Supplementary note: residue changes at the interface between a 73-residue minibinder and a PknH-like extracellular domain

The target is the PknH-like extracellular domain-containing protein from Tersicoccus sp. Bi-70, possibly one domain of it. The starting design is a 73-residue minibinder with a loop at its start and three helices. Every structure and every binding outcome described here is computed rather than measured, so experiments could give a different picture.

Target sequence: MRQAASATNAAAKSAEVTPAACRALTLKASSIPDDAGVGIGTASGGKVMVSVILGKDGADLKSRVSDARQLLSTCAKVTLKTAKGTTQQTLSQLSAPKVGDDSVAVLNTQSSSGITVTLTQISAVKGKRLATITAVGKPSNASDLALLAQLAKKALDTPATGGGATA
Starting design: SFDLEVDLSEEDYEEFFDIARDTFEDYVREDLTHREFYERAEKRLEEAFGKKSSKKERKFMMSMVIAFLLFLQ

Folding the sequences together gives this model.
Amino acid sequence: MRQAASATNAAAKSAEVTPAACRALTLKASSIPDDAGVGIGTASGGKVMVSVILGKDGADLKSRVSDARQLLSTCAKVTLKTAKGTTQQTLSQLSAPKVGDDSVAVLNTQSSSGITVTLTQISAVKGKRLATITAVGKPSNASDLALLAQLAKKALDTPATGGGATA
Amino acid sequence: SFDLEVDLSEEDYEEFFDIARDTFEDYVREDLTHREFYERAEKRLEEAFGKKSSKKERKFMMSMVIAFLLFLQ
């Protein structure tokens, strides 16, 4: 997973973003700091995807959540074109319980290569950890979001660094 | 619950994640495009689960593979 993360991050740096004014924010929000540890796994019996970034400096990770809010407010619809393909991203904000030092919940619709997926994501930061919890599909009710928020809290509070998938 | 929620066995999740990992390794090693990555993942998932999973389950698996890729952009 870390090798795939590094390759994806490199491709994102060559991205053409439309509108052009959204390029810097979009690329920063999707980047992984060079010195960061990255773990990707699952929770809830495999139904939910968990990503944890462990940074050496928490300030950079805290800006990720505020950058996501800025994306929601000014760059909610962007097109990313890279050597890997073209992706349309549409974001809208969801209301979820706050987690960690700061958090944001997002409905993220992605279209690439004729395939469209809808994702519910919560990104939360605490100290030097950034957790992103992703479920496929749209939540049916507030309890669905509360579950993701609790998983984000658990991911932020777990002492082990992420390095593999769990079931 | 979410509108694509599925109930897969532990063994099915393990097999799914093995396929996802192998396809990500190919993505990096062979410098695949997103289209090539999705096509290879879909073929492998169909070969592994086509007779023992529903279309909803395969859509969930493919959506999870895409979500993994999108996390890393």

In the modelled complex, the binder lies across the target's strands and the loops beside them. In the binder's first loop, Phe2 rests among the target's Thr120, Ala135, Lys138, Pro139, Asp144 and Leu148, while Glu5 forms a salt bridge with the target's Lys47. On helix 1, Tyr13 sits against the target's Gly45 and Gly46, Phe17 against Thr42, and Phe24 against Met1 and Ala4. Where helix 1 gives way to helix 2, binder residues Asp31, Leu32 and His34 gather around the target's Lys84, and Tyr38 covers Ser112, Ser113 and Ile115. Helix 3 supplies a largely greasy face: Phe60, Met64, Ala67, Phe68, Phe71 and Leu72 meet target residues that include Ile40, Met49, Leu119, Thr132 and Val136. This design is the first baseline.

The first candidate carries F2W, F17L, F24Y and Y38F. Its predicted affinity is lower, and the baseline stays as it is. Trp2 keeps all the contacts of Phe2 and adds the target's Gly137, but Leu17 and Tyr24 settle against nothing on the target, and Phe38 no longer touches Ser112. Around them, binder residues Leu4 and Glu5 lose their packing on Val136 and Lys47. The thinner contact along helix 1 may contribute, though the four changes cannot be separated.

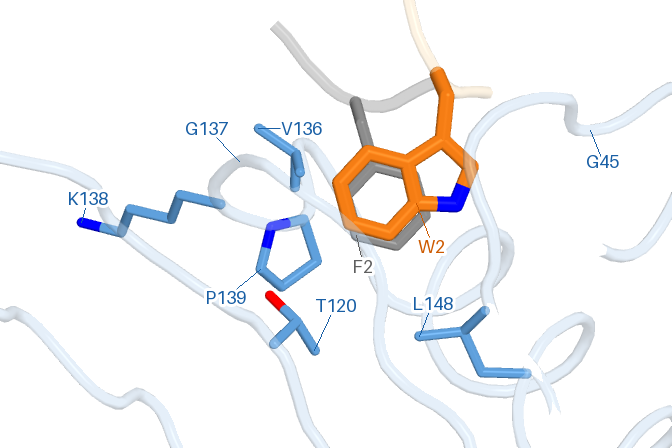
Close-up of F2W, with the old side chain in gray, the new one in orange and the target's Gly45, Thr120, Val136, Gly137, Lys138, Pro139 and Leu148 in blue. Only one of the repeated predictions is pictured each time, with dashes for its possible hydrogen bonds; the discussion ignores those that don't recur across predictions.

The next candidate makes a single change in the middle of helix 1, F17M. It is predicted to be beneficial, and it becomes the baseline. The contacts do not explain this. Phe17 packs on the target's Thr42, whereas Met17 has no lasting contact in the model, and nearby binder residues Tyr13, Phe24 and Phe68 each give up one target neighbor.

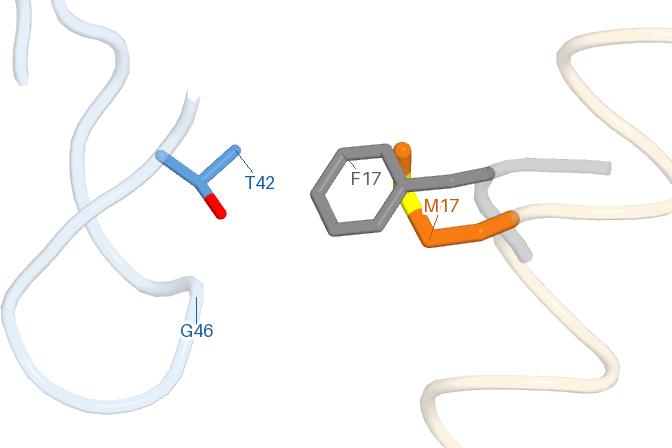
Close-up of F17M with the target's Thr42 and Gly46.

Y13Q, on helix 1, and L70I, near the end of helix 3, come together in the following candidate. The modelled interface improves by a wide margin, and both changes are carried forward. Tyr13 bonds through its side chain to the backbone of the target's Gly46 and packs on that residue; Gln13 instead hydrogen-bonds to Thr42 and packs on both Gly45 and Gly46. Ile70 stays on Gln110, just as Leu70 does. A polar, smaller side chain probably suits this stretch of threonine and glycines, but the pair was not split, so the gain cannot be assigned to Gln13 alone.

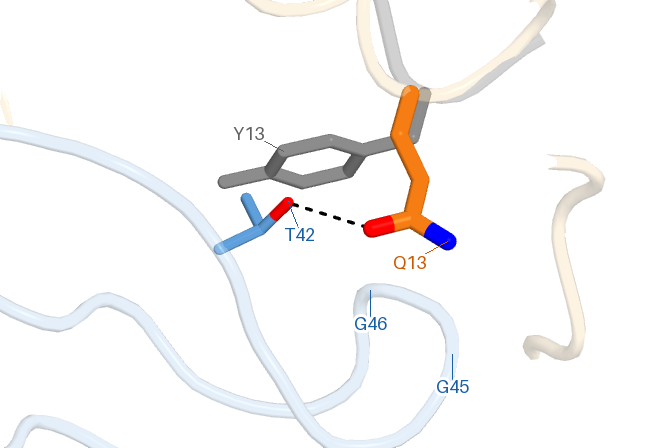
Close-up of Y13Q with the target's Thr42, Gly45 and Gly46, the old binder laid onto the new pose.

Another candidate pairs Q13Y, which restores the earlier tyrosine, with H34D at the start of helix 2. Predicted binding is greatly reduced, and the baseline is kept. Tyr13 loses the hydrogen bond to the target's Thr42 and the packing on Gly45. Asp34 keeps the backbone pairing with Lys84 and still packs on it, yet lacks the hydrogen bond His34 makes to Ser112. The loss of two polar contacts is a likely part of the cost, and an acid beside a lysine does not make up for it here.

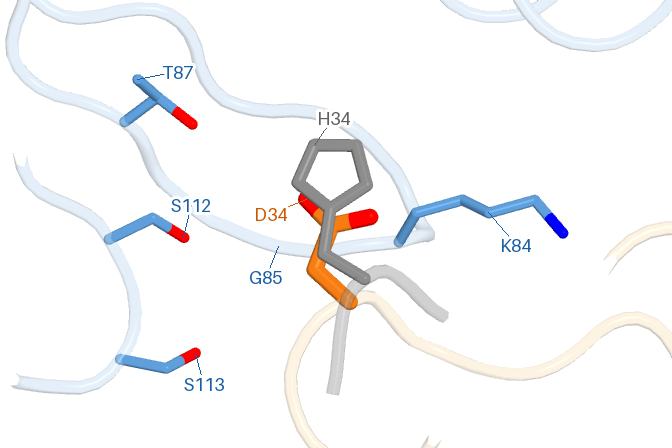
Close-up of H34D with the target's Lys84, Gly85, Thr87, Ser112 and Ser113.

Y27K, L32W, Y38F and A67V make up the candidate that follows. The predicted effect is strongly negative, and the baseline stands. In the baseline, Tyr27 packs on the target's Lys84, Leu32 bonds to it through its backbone, Tyr38 covers Ser112, Ser113 and Ile115, and Ala67 touches Leu119. The model does not place the changed binder reliably, so its new contacts cannot be read. Putting Lys27 next to the target's Lys84 sets like charges together, which may hurt, but no single change can be blamed.

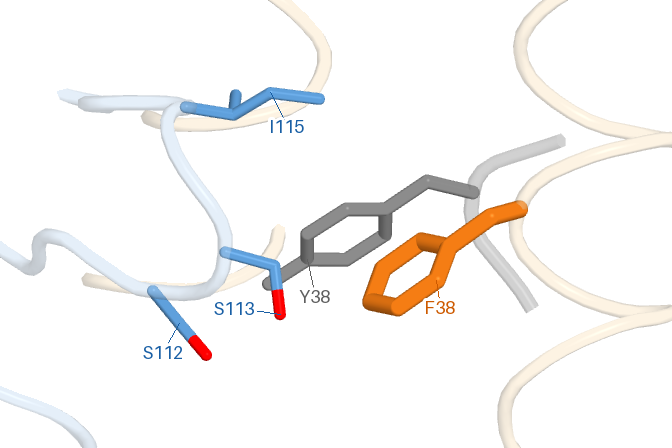
Close-up of Y38F with the target's Ser112, Ser113 and Ile115, the variant laid onto the earlier design's pose.

F68Y is the only change in the next candidate, on the inner face of helix 3. It is predicted to be strongly deleterious, so Phe68 remains. Tyr68 still packs on the target's Ile40 and Met49, exactly as Phe68 does, while neighboring Phe71 trades Ile53 for Met49 and Thr132. Since the contacts of residue 68 itself survive, the likeliest problem is the added hydroxyl, a polar group placed among greasy neighbors.

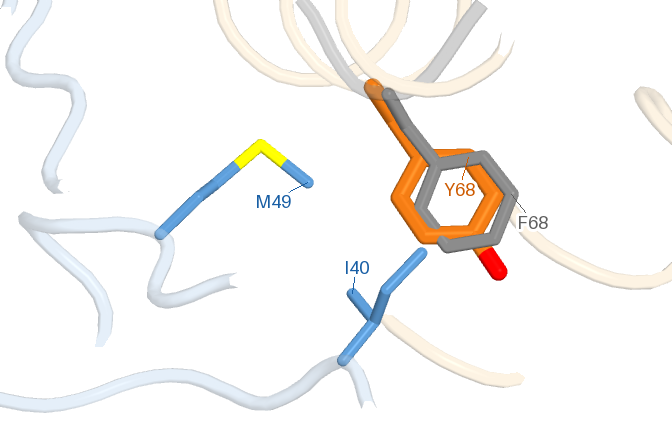
Close-up of F68Y with the target's Ile40 and Met49.

In the first loop, one candidate tests D7N. Predicted binding is essentially unchanged, and the baseline is not replaced. Asp7 makes only marginal contact with the target's Gly45 and Lys47, and Asn7 grazes Gly45 alone. Removing a negative charge near a lysine appears to matter little when the two hardly meet.

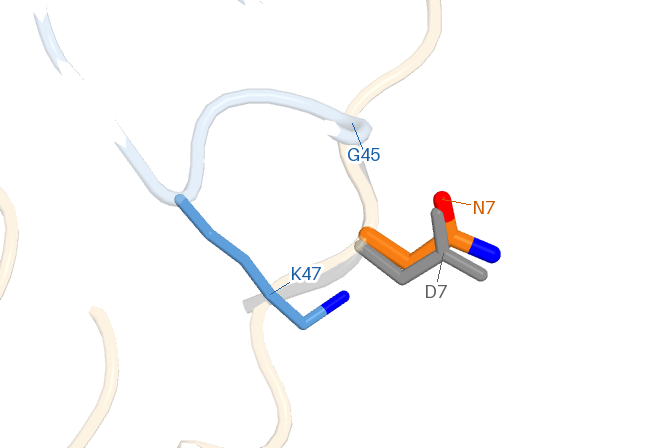
Close-up of D7N with the target's Gly45 and Lys47.

The same D7N returns alongside F16M, I70T and L72Y. Taken together, the four are predicted to be neutral, and the baseline is retained. Met16 touches the target's Thr42 more lightly than Phe16 does, Thr70 holds Gln110 and reaches Leu119, and Tyr72 spreads from Ile40 to Met1 and Ile32. The wider contacts at the end of helix 3 may offset the weaker one at residue 16, although the combination hides any individual effects.

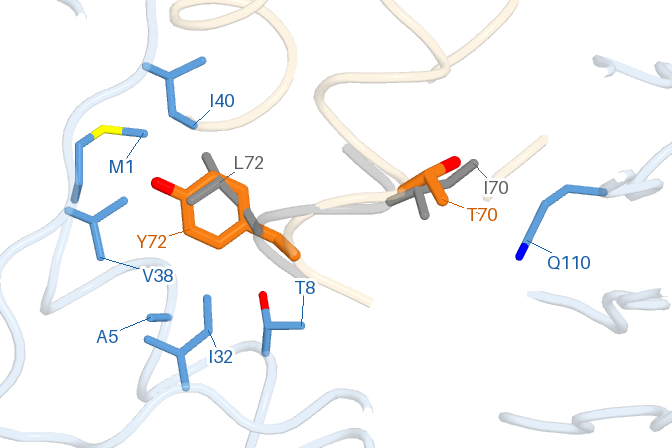
Close-up of L72Y and I70T with the target's Met1, Ala5, Thr8, Ile32, Val38, Ile40 and Gln110.

S1P, D3E, F16L and L32A are tried as one candidate. Predicted affinity is much lower, and the baseline holds. The binder shifts on the target. Pro1 loses the backbone bond that Ser1 makes to Ser140, Leu16 leaves Thr42, and Ala32 merely grazes Lys84, where Leu32 has a backbone hydrogen bond. Glu3 finds no stable partner, and Gln13 also loses its bond to Thr42. With the whole pose moved, the contacts cannot show which change is responsible.

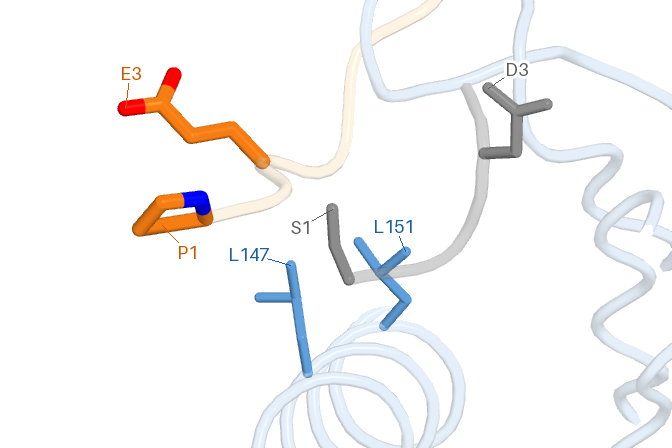
Close-up of S1P and D3E with the target's Leu147 and Leu151, the old binder laid onto the new pose.

A67M stands alone in the candidate after that, on helix 3. The modelled interface deteriorates sharply, and Ala67 is kept. Ala67 packs only on the target's Leu119; Met67 reaches Met49, Leu119, Thr134 and Val136. More contact therefore does not mean better predicted binding. The longer side chain is probably too bulky for this spot, as Gln13 loses its hydrogen bond to Thr42 and Leu8 its backbone pairing with Gly45.

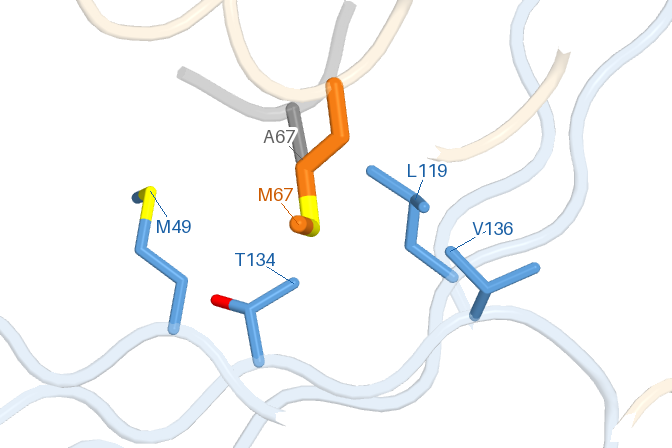
Close-up of A67M with the target's Met49, Leu119, Thr134 and Val136.

M17N, F24R, R35S and I70Y come next as a group. Predicted binding is again greatly reduced, leaving the baseline in place. Met17 has by now come to pack on the target's Ile40 and Thr42, and Asn17 drops both. Residue 24 has no settled contact before or after, Ser35 brushes Ser113 as Arg35 does, and Tyr70 stays on Gln110. Swapping a greasy side chain for a polar one beside Ile40 is a plausible cost, but the grouping leaves this open.

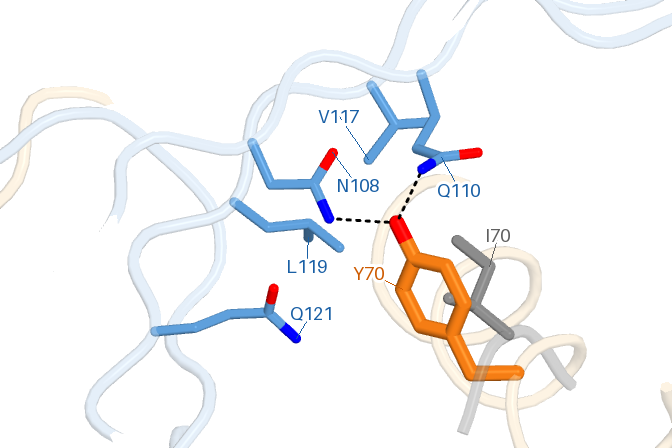
Close-up of I70Y with the target's Asn108, Gln110, Val117, Leu119 and Gln121.

A further candidate joins F16E on helix 1 to M64Q on helix 3. It is predicted to be deleterious, and neither change is adopted. Glu16 abandons the target's Thr42. Gln64 gains a side-chain hydrogen bond to the backbone of Gly46 and keeps Val136, but gives up Val48 and Met49. The new bond seems not to repay the greasy contact lost, though the two changes were not tested apart.

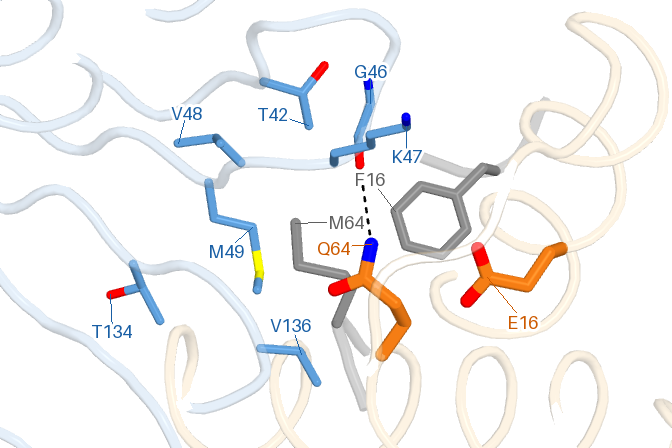
Close-up of M64Q and F16E with the target's Thr42, Gly45, Gly46, Lys47, Val48, Met49, Thr134 and Val136.

Residue 7 is revisited with D7S. The change is predicted to be neutral, so the baseline does not move. Ser7 skims the target's Gly45 and no longer reaches Lys47. As with Asn7, a small uncharged polar residue seems to serve about as well as the acid at this marginal position.

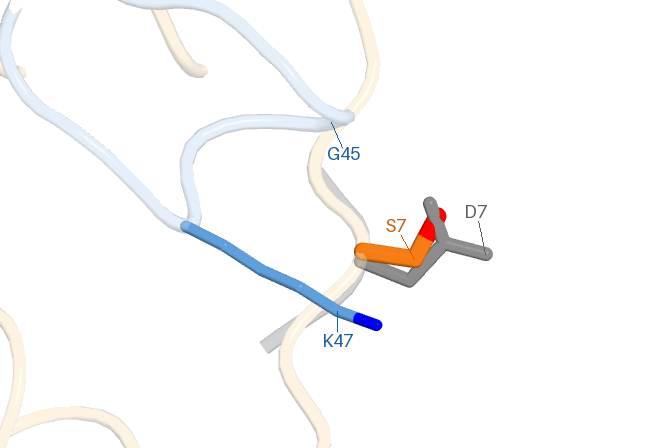
Close-up of D7S with the target's Gly45 and Lys47.

F2M, V6L and L8M in the first loop are combined with F60Y on helix 3. Predicted affinity is higher, and all four changes enter the baseline. Met2 keeps the target's Ala135, Pro139, Asp144 and Leu148 but releases Thr120, Gly137 and Lys138. Leu6 packs on Gly46 and Lys47, where Val6 has a backbone bond to Lys47, and Met8 preserves the backbone pairing with Gly45. Tyr60 still packs on Lys47 and Val136 and adds side-chain hydrogen bonds to the backbone of both. Those bonds are a reasonable source of the gain, but no variant isolates them.

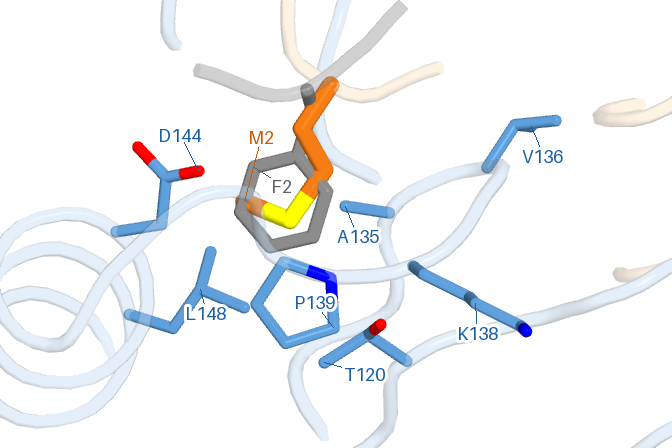
Close-up of F2M with the target's Thr120, Ala135, Val136, Lys138, Pro139, Asp144 and Leu148.

The end of helix 3 is altered again with I70P and L72Y. The predicted effect is strongly negative, and the baseline remains. Pro70 leaves the target's Gln110 for Thr8, Tyr72 exchanges Met1 and Ile40 for Ser30, and Phe71 loses Ile40 and Ser51. Proline fits poorly inside a helix, which may be what displaces these neighbors; L72Y was also present in the neutral group above, though against an earlier baseline.

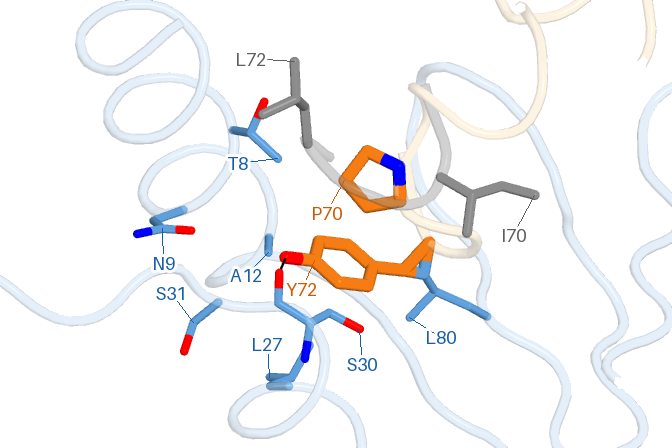
Close-up of L72Y and I70P with the target's Thr8, Asn9, Ala12, Leu27, Ser30, Ser31 and Leu80, the old binder laid onto the new pose.

Q13I, R35M, A67G and L72F are then introduced together. The modelled interface deteriorates markedly, and the baseline is unchanged. The binder shifts: Ile13 has no stable contact in place of Gln13's hydrogen bond to the target's Thr42, Met35 leaves Ser113, and Gly67 and Phe72 touch the target only in passing. Isoleucine cannot replace the polar bond of Gln13, a likely part of the loss, but the shift obscures the rest.

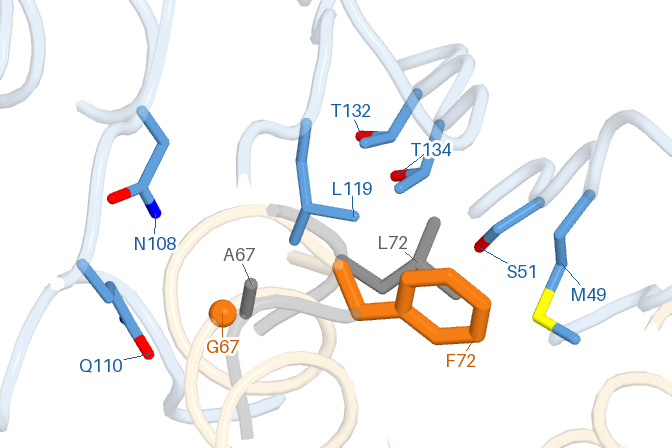
Close-up of L72F and A67G with the target's Met49, Ser51, Asn108, Gln110, Leu119, Thr132 and Thr134, the old binder laid onto the new pose.

D3M, Q13H, F68L and I70G form the next candidate. Predicted affinity is much lower, and none of the four is kept. Met3 gains only faint contacts, His13 retains the hydrogen bond to the target's Thr42 but loses Gly45 and Gly46, Leu68 drops Met1, and Gly70 lets go of Gln110. Smaller side chains at 68 and 70 leave less greasy surface against the target, which may weaken the fit, though the shares are unknown.

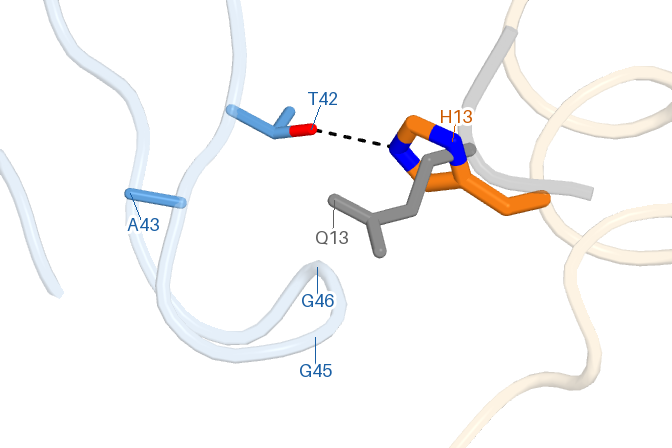
Close-up of Q13H with the target's Thr42, Ala43, Gly45 and Gly46.

The best design overall is therefore the baseline that took in F2M, V6L, L8M and F60Y, on top of F17M, Y13Q and L70I. Its predicted affinity is far higher than that of the starting design, and the model places it with confidence.

Best design: SMDLELDMSEEDQEEFMDIARDTFEDYVREDLTHREFYERAEKRLEEAFGKKSSKKERKYMMSMVIAFLIFLQ

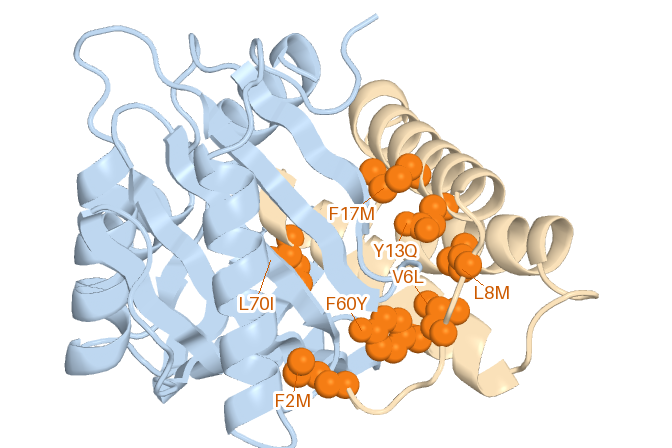
The whole final complex, with the target in pale blue, the binder in pale orange and the side chains that differ from the start as orange spheres.

For this target, the predictions favor a greasy helix 3 set against the strands. Phe68, on the target's Met1, Ile40 and Met49, has the clearest case: tyrosine alone is costly there, and leucine appears only in a group that loses. Residue 67 favors alanine, since methionine alone is strongly unfavorable, while valine and glycine occur only in losing groups. Met64 appears best left greasy, and Ile70 best kept from proline or glycine, though both points rest on combined changes.

On helix 1, the predictions favor a side chain at residue 13 that can hydrogen-bond to the target's Thr42 while lying against Gly45 and Gly46. Glutamine does both, and every group that replaces it fares much worse. Methionine is favored at 17, for reasons the contacts leave unclear. Around the target's Lys84, the backbone bonds of Leu32 and His34 look worth keeping, as does His34's bond to Ser112. In the first loop, methionine at 2 and leucine at 6 are compatible with the best prediction, as is Tyr60 on helix 3 with its bonds to the backbone of Lys47 and Val136, while residue 7 tolerates several polar choices. What the predictions advise against is a polar group among the greasy contacts of helix 3, extra bulk at residue 67, and counting contacts as though more were always better.